Our target was odorant-binding protein 10 from the mosquito Aedes aegypti. The site lay mostly on helices and their adjoining loops, where hydrophobic side chains sat among many charged ones.

Target: ADDLSKIPEIKGYELHCIEASGITESSAKKLRNGDDIASPDQSIKCYVQCFFSKLRLMNEKGVVQKDKVLSLLGKLMEEDKAKKLAEKCDLRRTNPCDTAYAMYDCYRQNKAKLL

Starting antibody Fv: VH: QVQLVQSGAEVKKPGASVKVSCKASGYTFTRYFMNWVRQAPRQGLEWMGMIYPGDDYIRYAQKFKDRVTMTRDTSTSTVYMELSSLRSEDTAVYYCARDGTVGGILIPFDYWGQGTLVTVSS VL: DIVMTQTPLSLSVTPGQPASISCRSSESDDYFPVDDQLYWYLHKPGQPPQLLIYLVSNRFSGVPDRFSGSGSGTDFTLKISRVEAEDVGVYYCMQAVFFPITFGGGTKVEIK

Modelled complex:
Amino acid sequence: ADDLSKIPEIKGYELHCIEASGITESSAKKLRNGDDIASPDQSIKCYVQCFFSKLRLMNEKGVVQKDKVLSLLGKLMEEDKAKKLAEKCDLRRTNPCDTAYAMYDCYRQNKAKLL
Amino acid sequence: QVQLVQSGAEVKKPGASVKVSCKASGYTFTRYFMNWVRQAPRQGLEWMGMIYPGDDYIRYAQKFKDRVTMTRDTSTSTVYMELSSLRSEDTAVYYCARDGTVGGILIPFDYWGQGTLVTVSS
Amino acid sequence: DIVMTQTPLSLSVTPGQPASISCRSSESDDYFPVDDQLYWYLHKPGQPPQLLIYLVSNRFSGVPDRFSGSGSGTDFTLKISRVEAEDVGVYYCMQAVFFPITFGGGTKVEIK
């Protein structure tokens, strides 16, 4: 695939994770579009964690899967750029939701859409 | 229990437009994708696009994107497909088909409407 | 676009005998493989299409156990262990891995 928008099951992940996290569809659209969210609450962060888990970027224990991150980024950009960006955005926080959102925001700021 | 009921057969001239309706019942209309799939005589099945009635998400197959418009009316649980600039090769049976779920996994086209024959002739 | 190629184009089967239908995708993806999103539908005369098999090998509700699906990579198979008169129709495989969603060309199954 050339990007995630061409993958039918991605929309299914979005719908599932809206239900699981309780965020609004408007918030999910902002995340998909890469819009800046000034003060994301915990439910938004956990939506991102849910989505990353569906993509297999995080496992069931909330641990980041670096090989999967590199594989997915390799579908979106050149390999050397993917490696550099994956290292730059390999951020850790105290829990999986905060970790997921930190990573998402890092990728977003670097114009890489993982949603 | 899931039911998709489509509008009746239509006969059109080349250059005209047709609007086919699909009324859904037996499930929460706004929580499931609705697709349009057509079959020309002696041809296979061809996906035309999808709409998520719960928001503004719509996706058209590239082949049709300049001629197809999909809309919905949540108050009547109805989706519509309008195909413009009709040609004789648009003669087909047009189906609506929803995506369902099994165990939280999206399953394409689990239930289909009865089909609407659109005939385009001069 | 992913092209789904079915063989044979038609089958004429003696009642009670097995039938096998092949479906091959023009490509697969390491991250989003066709194995995750391969489906089979039956279009009986006078009826709309109906879902038979989802996710390669899972029978949809109400589908008799004489239908089975298998495959991986780009090669998939639908088998009918004992064909019955009610199984007449055109069988389609379908992929939902990448837009546009595409169907195979169809395999017509008839009774001899």

Nothing here was measured at the bench: structures and binding changes alike were computed. Numbering runs sequentially along each chain. Binder residues are marked heavy or light, and all others belong to the target. Each mutant was built on, and compared with, the best design so far, the parent sequence.

## Mutant 1

With heavy arginine 59 to glutamine, predicted affinity moved downward. Both versions of this CDR-H2 residue hydrogen-bonded to the Ser5 backbone, so that contact did not explain the decline.

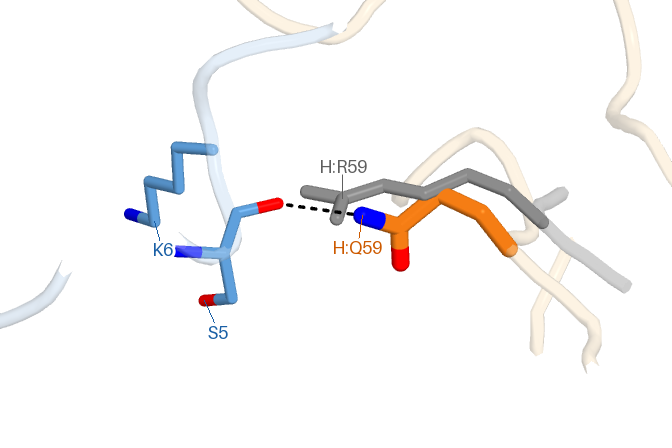
Heavy arginine 59 to glutamine beside Ser5 and Lys6, with the old side chain gray, the new orange and target residues blue. These views use one predicted model apiece and draw its polar contacts as dashes; the description keeps to bonds found in a majority of the models.

## Mutant 2

The mutant combining light tyrosine 31 to phenylalanine, glutamine 37 to arginine and alanine 96 to serine was predicted to bind better, and became the parent sequence. In CDR-L1, light Phe31 gave up a hydrogen bond to the Leu55 backbone but nestled among Leu55, Leu57 and Leu72. Light Arg37 formed a salt bridge with Glu9, which glutamine had only grazed, and hydrogen-bonded to Tyr13. Light Ser96 remained marginal. Hydrophobic fit and charge pairing may both have helped.

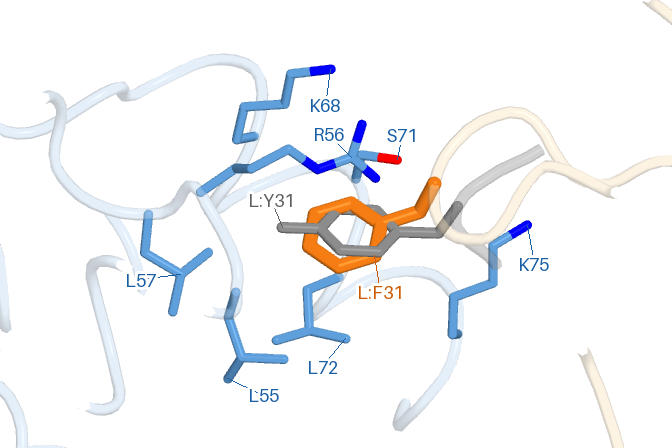
Light tyrosine 31 to phenylalanine among Leu55, Arg56, Leu57 and Leu72.

## Mutant 3

Light aspartate 30 to tryptophan, phenylalanine 31 to leucine and phenylalanine 98 to methionine were together modelled as probably affinity-lowering. Light Trp30 traded a Lys75 salt bridge for contact with Ile7, light Leu31 left Leu55 and Leu57, and light Met98 lost Ile7.

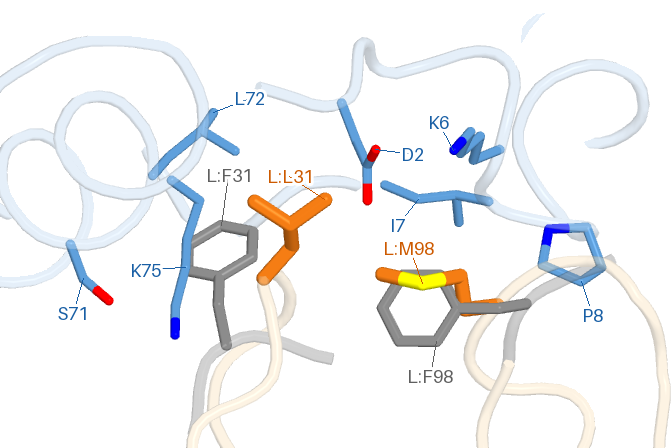
Light phenylalanine 31 to leucine and phenylalanine 98 to methionine near Lys6, Ile7 and Leu72.

## Mutant 4

Under heavy arginine 31 to serine, light arginine 37 to asparagine and light phenylalanine 99 to leucine, predicted binding was severely impaired. No reliable pose emerged. The arginines had paired with Glu19 and Glu9 respectively, and the ring had rested against Lys6 and Pro8.

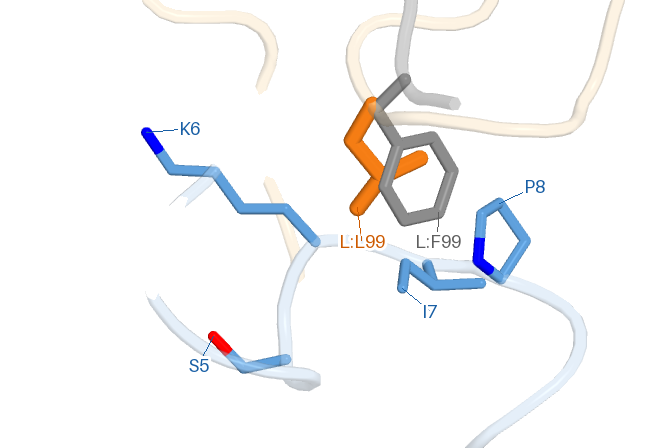
Light phenylalanine 99 to leucine beside Lys6, Ile7 and Pro8.

## Mutant 5

With light arginine 37 to asparagine, phenylalanine 99 to leucine and isoleucine 101 to methionine, computed affinity came out far behind. The binder could not be placed confidently, even with heavy Arg31 retained. Light Ile101 had made no lasting contact, so suspicion fell on the two repeated substitutions.

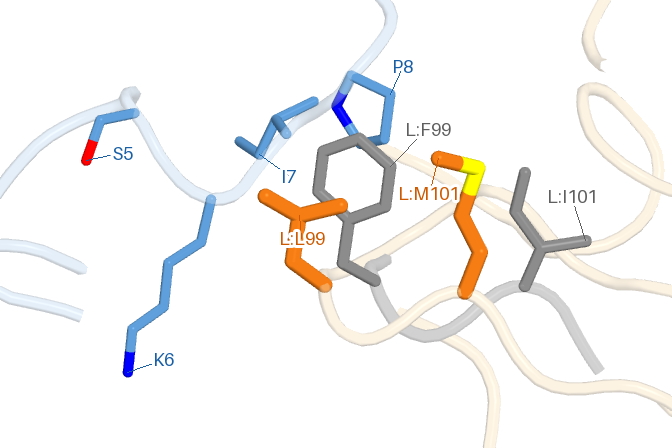
Light phenylalanine 99 to leucine and isoleucine 101 to methionine near Lys6 and Pro8.

## Mutant 6

Under light phenylalanine 31 to tyrosine, valine 34 to leucine and arginine 37 to asparagine, expected affinity moved downward. Light Tyr31 recovered its original contacts, and light Leu34 stayed off the target. Light Asn37 offered Glu9 only a hydrogen bond and missed Tyr13, suggesting that arginine's charge and reach had mattered.

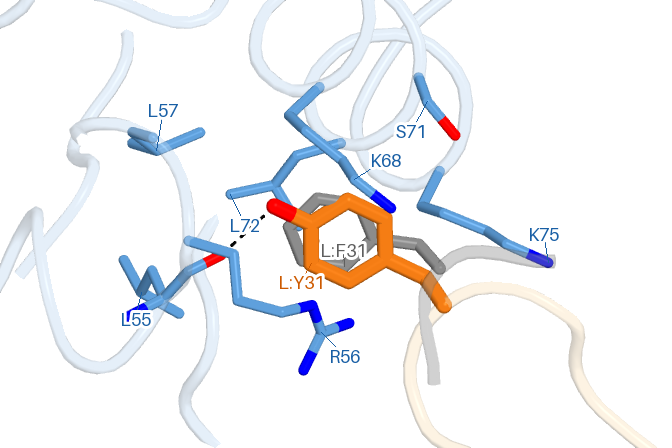
Light phenylalanine 31 to tyrosine near Leu55, Arg56 and Leu72.

## Mutant 7

The mutant with heavy tyrosine 52 to isoleucine, light aspartate 36 to glutamate and light valine 97 to tryptophan was predicted to bind far worse. Heavy Ile52 lost the ring's contact with Leu15, and light Glu36, though still acidic, lost the Arg56 salt bridge. Light Trp97 added bulk but only skimmed Ile7 and Pro8.

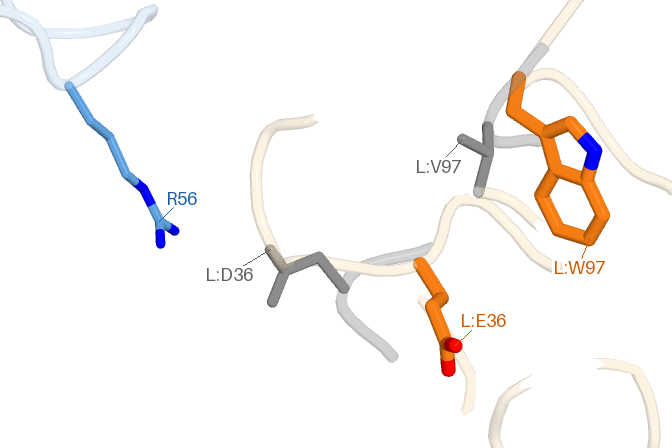
Light valine 97 to tryptophan and aspartate 36 to glutamate, shown with Arg56.

## Mutant 8

Heavy arginine 31 to asparagine was modelled as strongly affinity-lowering. No dependable pose remained. This CDR-H1 arginine had formed a salt bridge with Glu19, which a short, neutral amide presumably could not replace in this parent sequence.

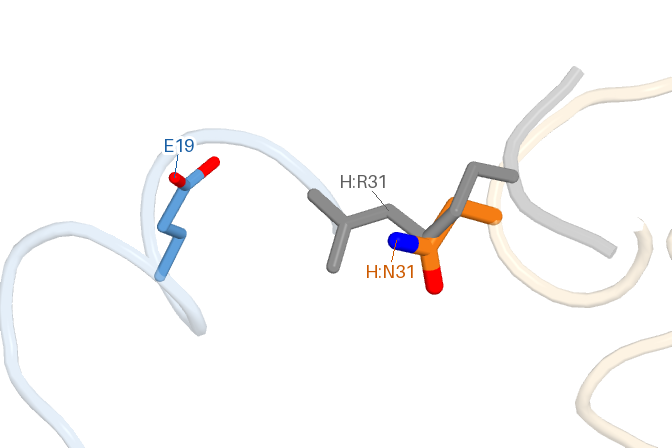
Heavy arginine 31 to asparagine, shown with Glu19.

## Mutant 9

Under light phenylalanine 32 to tyrosine, predicted binding was greatly impaired, leaving the pose uncertain. The ring had sat among Ile7, Leu55 and Leu72, where burying a hydroxyl was probably costly.

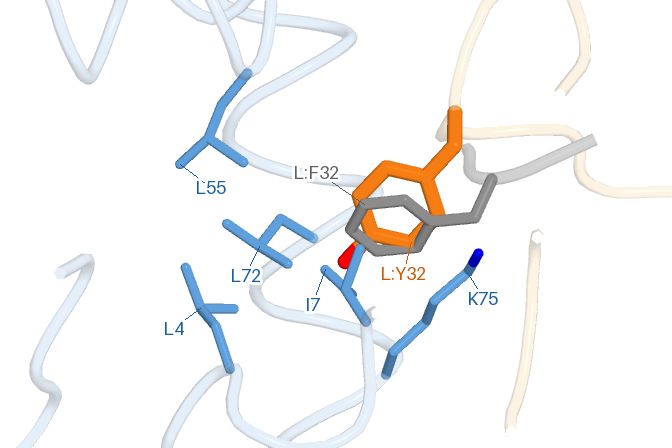
Light phenylalanine 32 to tyrosine near Ile7, Leu55 and Leu72.

## Mutant 10

With light phenylalanine 31 to glutamate, computed affinity came out far behind. There was no trustworthy pose to inspect, but a carboxylate likely made a poor partner for Leu55, Leu57 and Leu72.

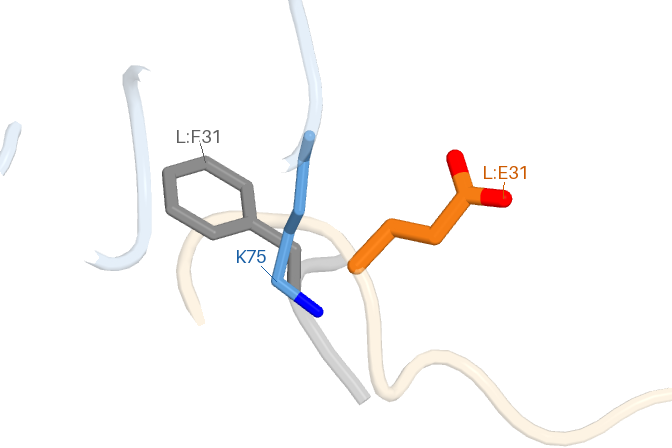
Light phenylalanine 31 to glutamate near Lys75, with the old binder overlaid on the new pose.

## Mutant 11

With heavy phenylalanine 33 to threonine, predicted affinity moved upward, and the substitution was kept. The CDR-H1 ring had leaned on Lys11 and Leu15, whereas threonine hardly reached Lys11. Heavy Tyr52 now met Lys11 and hydrogen-bonded to Glu25, so the smaller residue may have let its neighbour settle. Meanwhile, heavy Arg31 lost its Glu19 salt bridge.

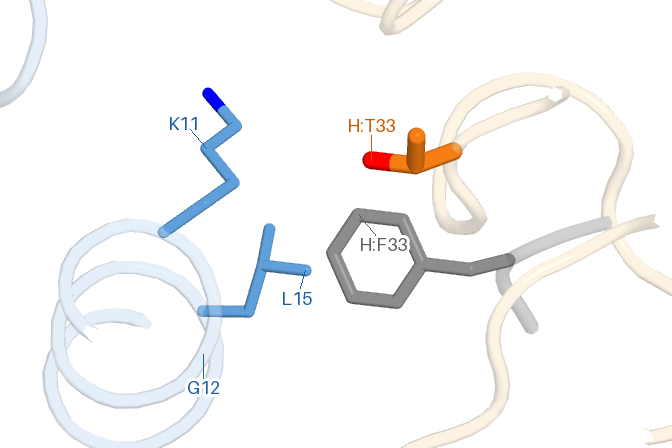
Heavy phenylalanine 33 to threonine beside Lys11, Gly12 and Leu15.

## Mutant 12

The light isoleucine 101 to phenylalanine mutant was predicted to bind much like the parent sequence, which stayed in place. Both CDR-L3 side chains lay against Pro8, suggesting tolerance for different hydrophobic shapes.

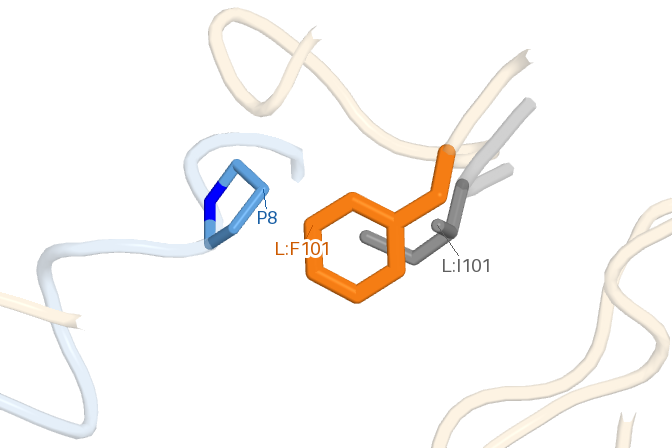
Light isoleucine 101 to phenylalanine beside Pro8.

## Mutant 13

Light phenylalanine 99 to tyrosine was modelled as roughly affinity-preserving and was not kept. Tyrosine lost Ile7 but retained the backbone hydrogen bond with Lys6 and the packing against Lys6 and Pro8. Apparently this site had room for a hydroxyl.

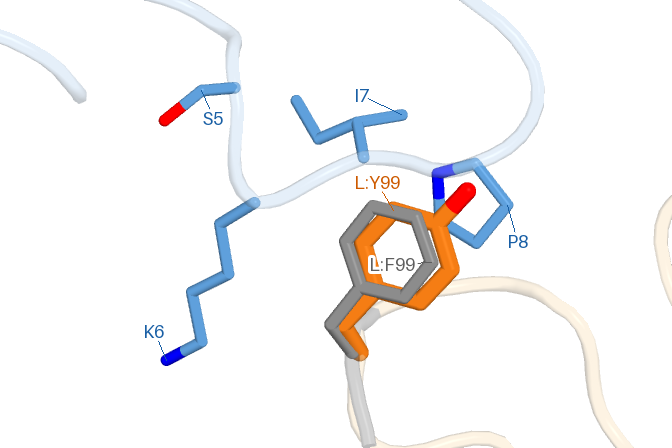
Light phenylalanine 99 to tyrosine beside Lys6, Ile7 and Pro8.

## Mutant 14

Under heavy threonine 101 to leucine, light valine 34 to alanine and light isoleucine 101 to methionine, predicted binding was improved, and all three were carried forward. In CDR-H3, heavy Leu101 reached Gly12 and Leu15, where threonine had made no stable contact. Light Ala34 brushed Arg56, and light Met101 stayed on Pro8. The new hydrophobic contact seemed the likeliest cause, though it was never tested alone.

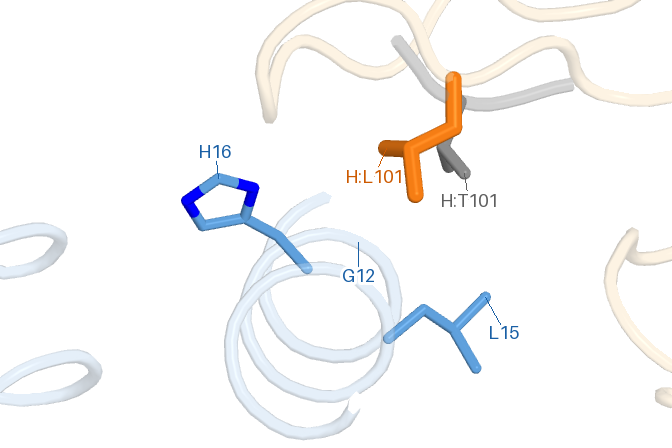
Heavy threonine 101 to leucine near Gly12, Leu15 and His16.

## Mutant 15

With heavy aspartate 55 to glutamate, light phenylalanine 31 to glutamate and light phenylalanine 99 to methionine, computed affinity came out far behind. Heavy Glu55 kept the salt bridges to Lys11 and Arg32, while light Met99 lost Ile7. Light Glu31 paired with Lys75 but abandoned Ile7 and Leu72, plausibly a poor exchange.

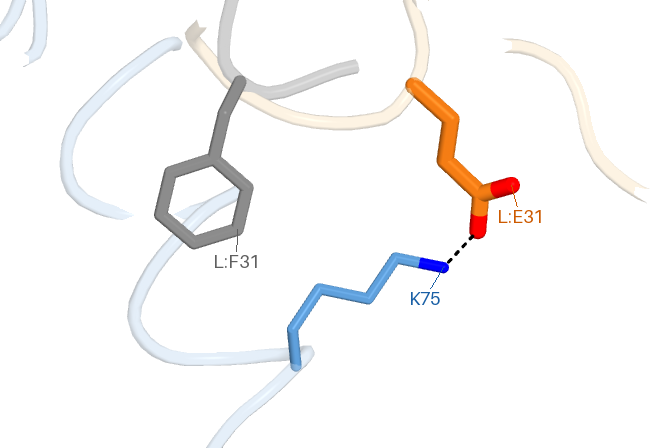
Light phenylalanine 31 to glutamate beside Lys75, with the old binder superimposed on the new pose.

## Mutant 16

Under heavy arginine 31 to serine, heavy aspartate 56 to glycine and light alanine 34 to leucine, expected affinity hardly moved, and the parent sequence stood. Heavy Arg31 had already let go of Glu19, perhaps explaining why it was now replaceable. Heavy Gly56 lost a salt bridge with Lys29, and light Leu34 found no steady partner.

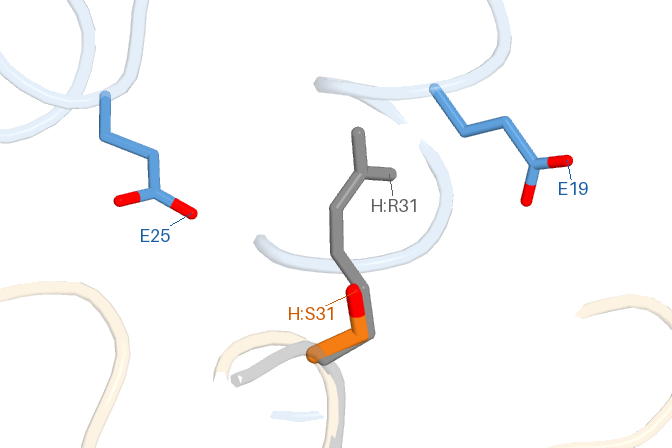
Heavy arginine 31 to serine, shown with Glu19 and Glu25.

## Mutant 17

The mutant with heavy aspartate 56 to glutamine, light alanine 34 to aspartate and light aspartate 35 to tryptophan was predicted to bind about equally well, and was not kept. Heavy Gln56 lost the Lys29 salt bridge, light Asp34 gained one with Arg56, and light Trp35 merely grazed Tyr13 and Arg56. These charge pairs may have counted for little.

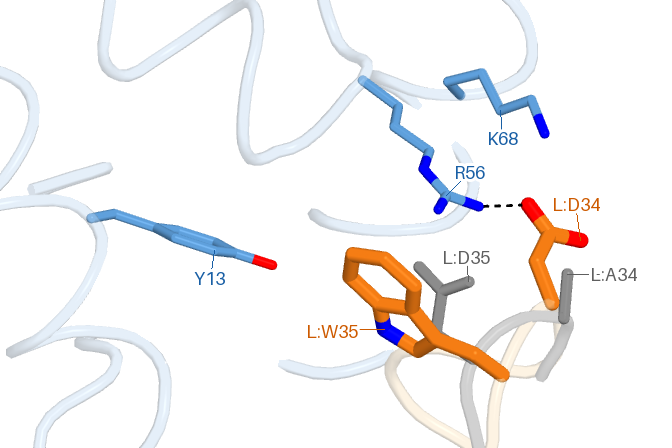
Light alanine 34 to aspartate and aspartate 35 to tryptophan near Tyr13 and Arg56.

## Mutant 18

Light phenylalanine 31 to leucine was modelled as affinity-lowering. The ring had touched Ile7, Leu72 and Lys75, whereas leucine met only Ser71. Hydrophobicity alone was apparently insufficient without the ring's breadth.

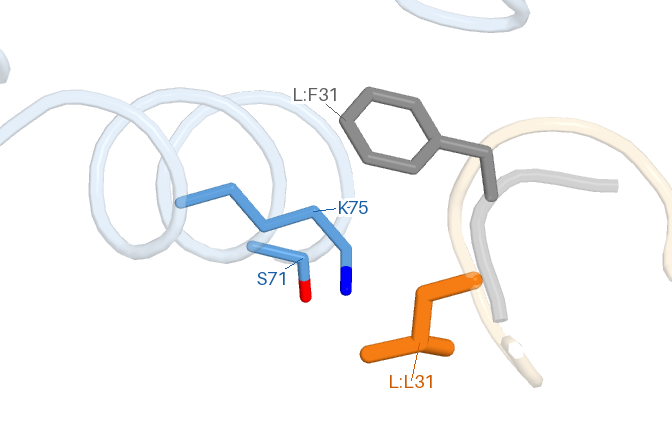
Light phenylalanine 31 to leucine near Ser71 and Lys75, with the old binder overlaid on the new pose.

## The design and its target

The best design was mutant 14, predicted to bind far better than the start, with a confidently modelled interface. It carried heavy Thr33 and Leu101, and light Phe31, Ala34, Arg37, Ser96 and Met101.

Final sequence: VH: QVQLVQSGAEVKKPGASVKVSCKASGYTFTRYTMNWVRQAPRQGLEWMGMIYPGDDYIRYAQKFKDRVTMTRDTSTSTVYMELSSLRSEDTAVYYCARDGLVGGILIPFDYWGQGTLVTVSS VL: DIVMTQTPLSLSVTPGQPASISCRSSESDDFFPADDRLYWYLHKPGQPPQLLIYLVSNRFSGVPDRFSGSGSGTDFTLKISRVEAEDVGVYYCMQSVFFPMTFGGGTKVEIK

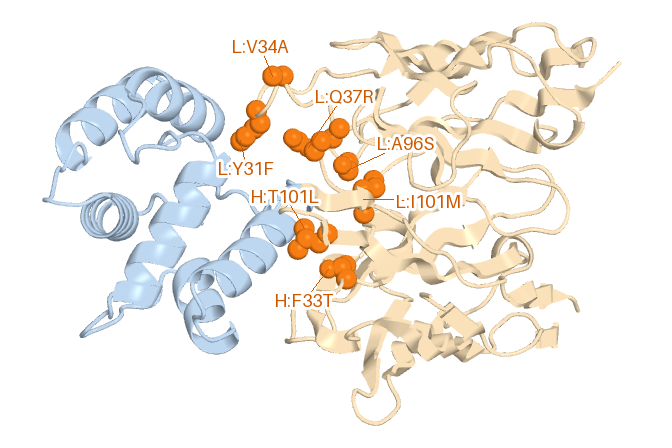
The final complex, with the target pale blue, the binder pale orange and side chains that differ from the start as orange spheres.

So what did this target want? On the light chain, the predictions favored phenylalanines at 31 and 32, against Ile7, Tyr13, Leu55 and Leu72. Along Lys6 to Pro8, they favored an aromatic ring at light 99 and accepted several hydrophobic residues at light 101. Arginine suited light 37, beside Glu9, though it was only tested in combinations.

On the heavy chain, they favored a small threonine at 33 and, within combinations, Tyr52 and Leu101, both against the target's Leu15. Heavy Asp55 supplied an acidic partner for Lys11 and Arg32.

They argued against glutamate or leucine at light 31, a hydroxyl at light 32, and removing heavy Arg31 while it still paired with Glu19. Heavy 56 and light 34 appeared forgiving. Overall, the predictions favored keeping rings on the hydrophobic patches, while a salt bridge's worth depended on its setting.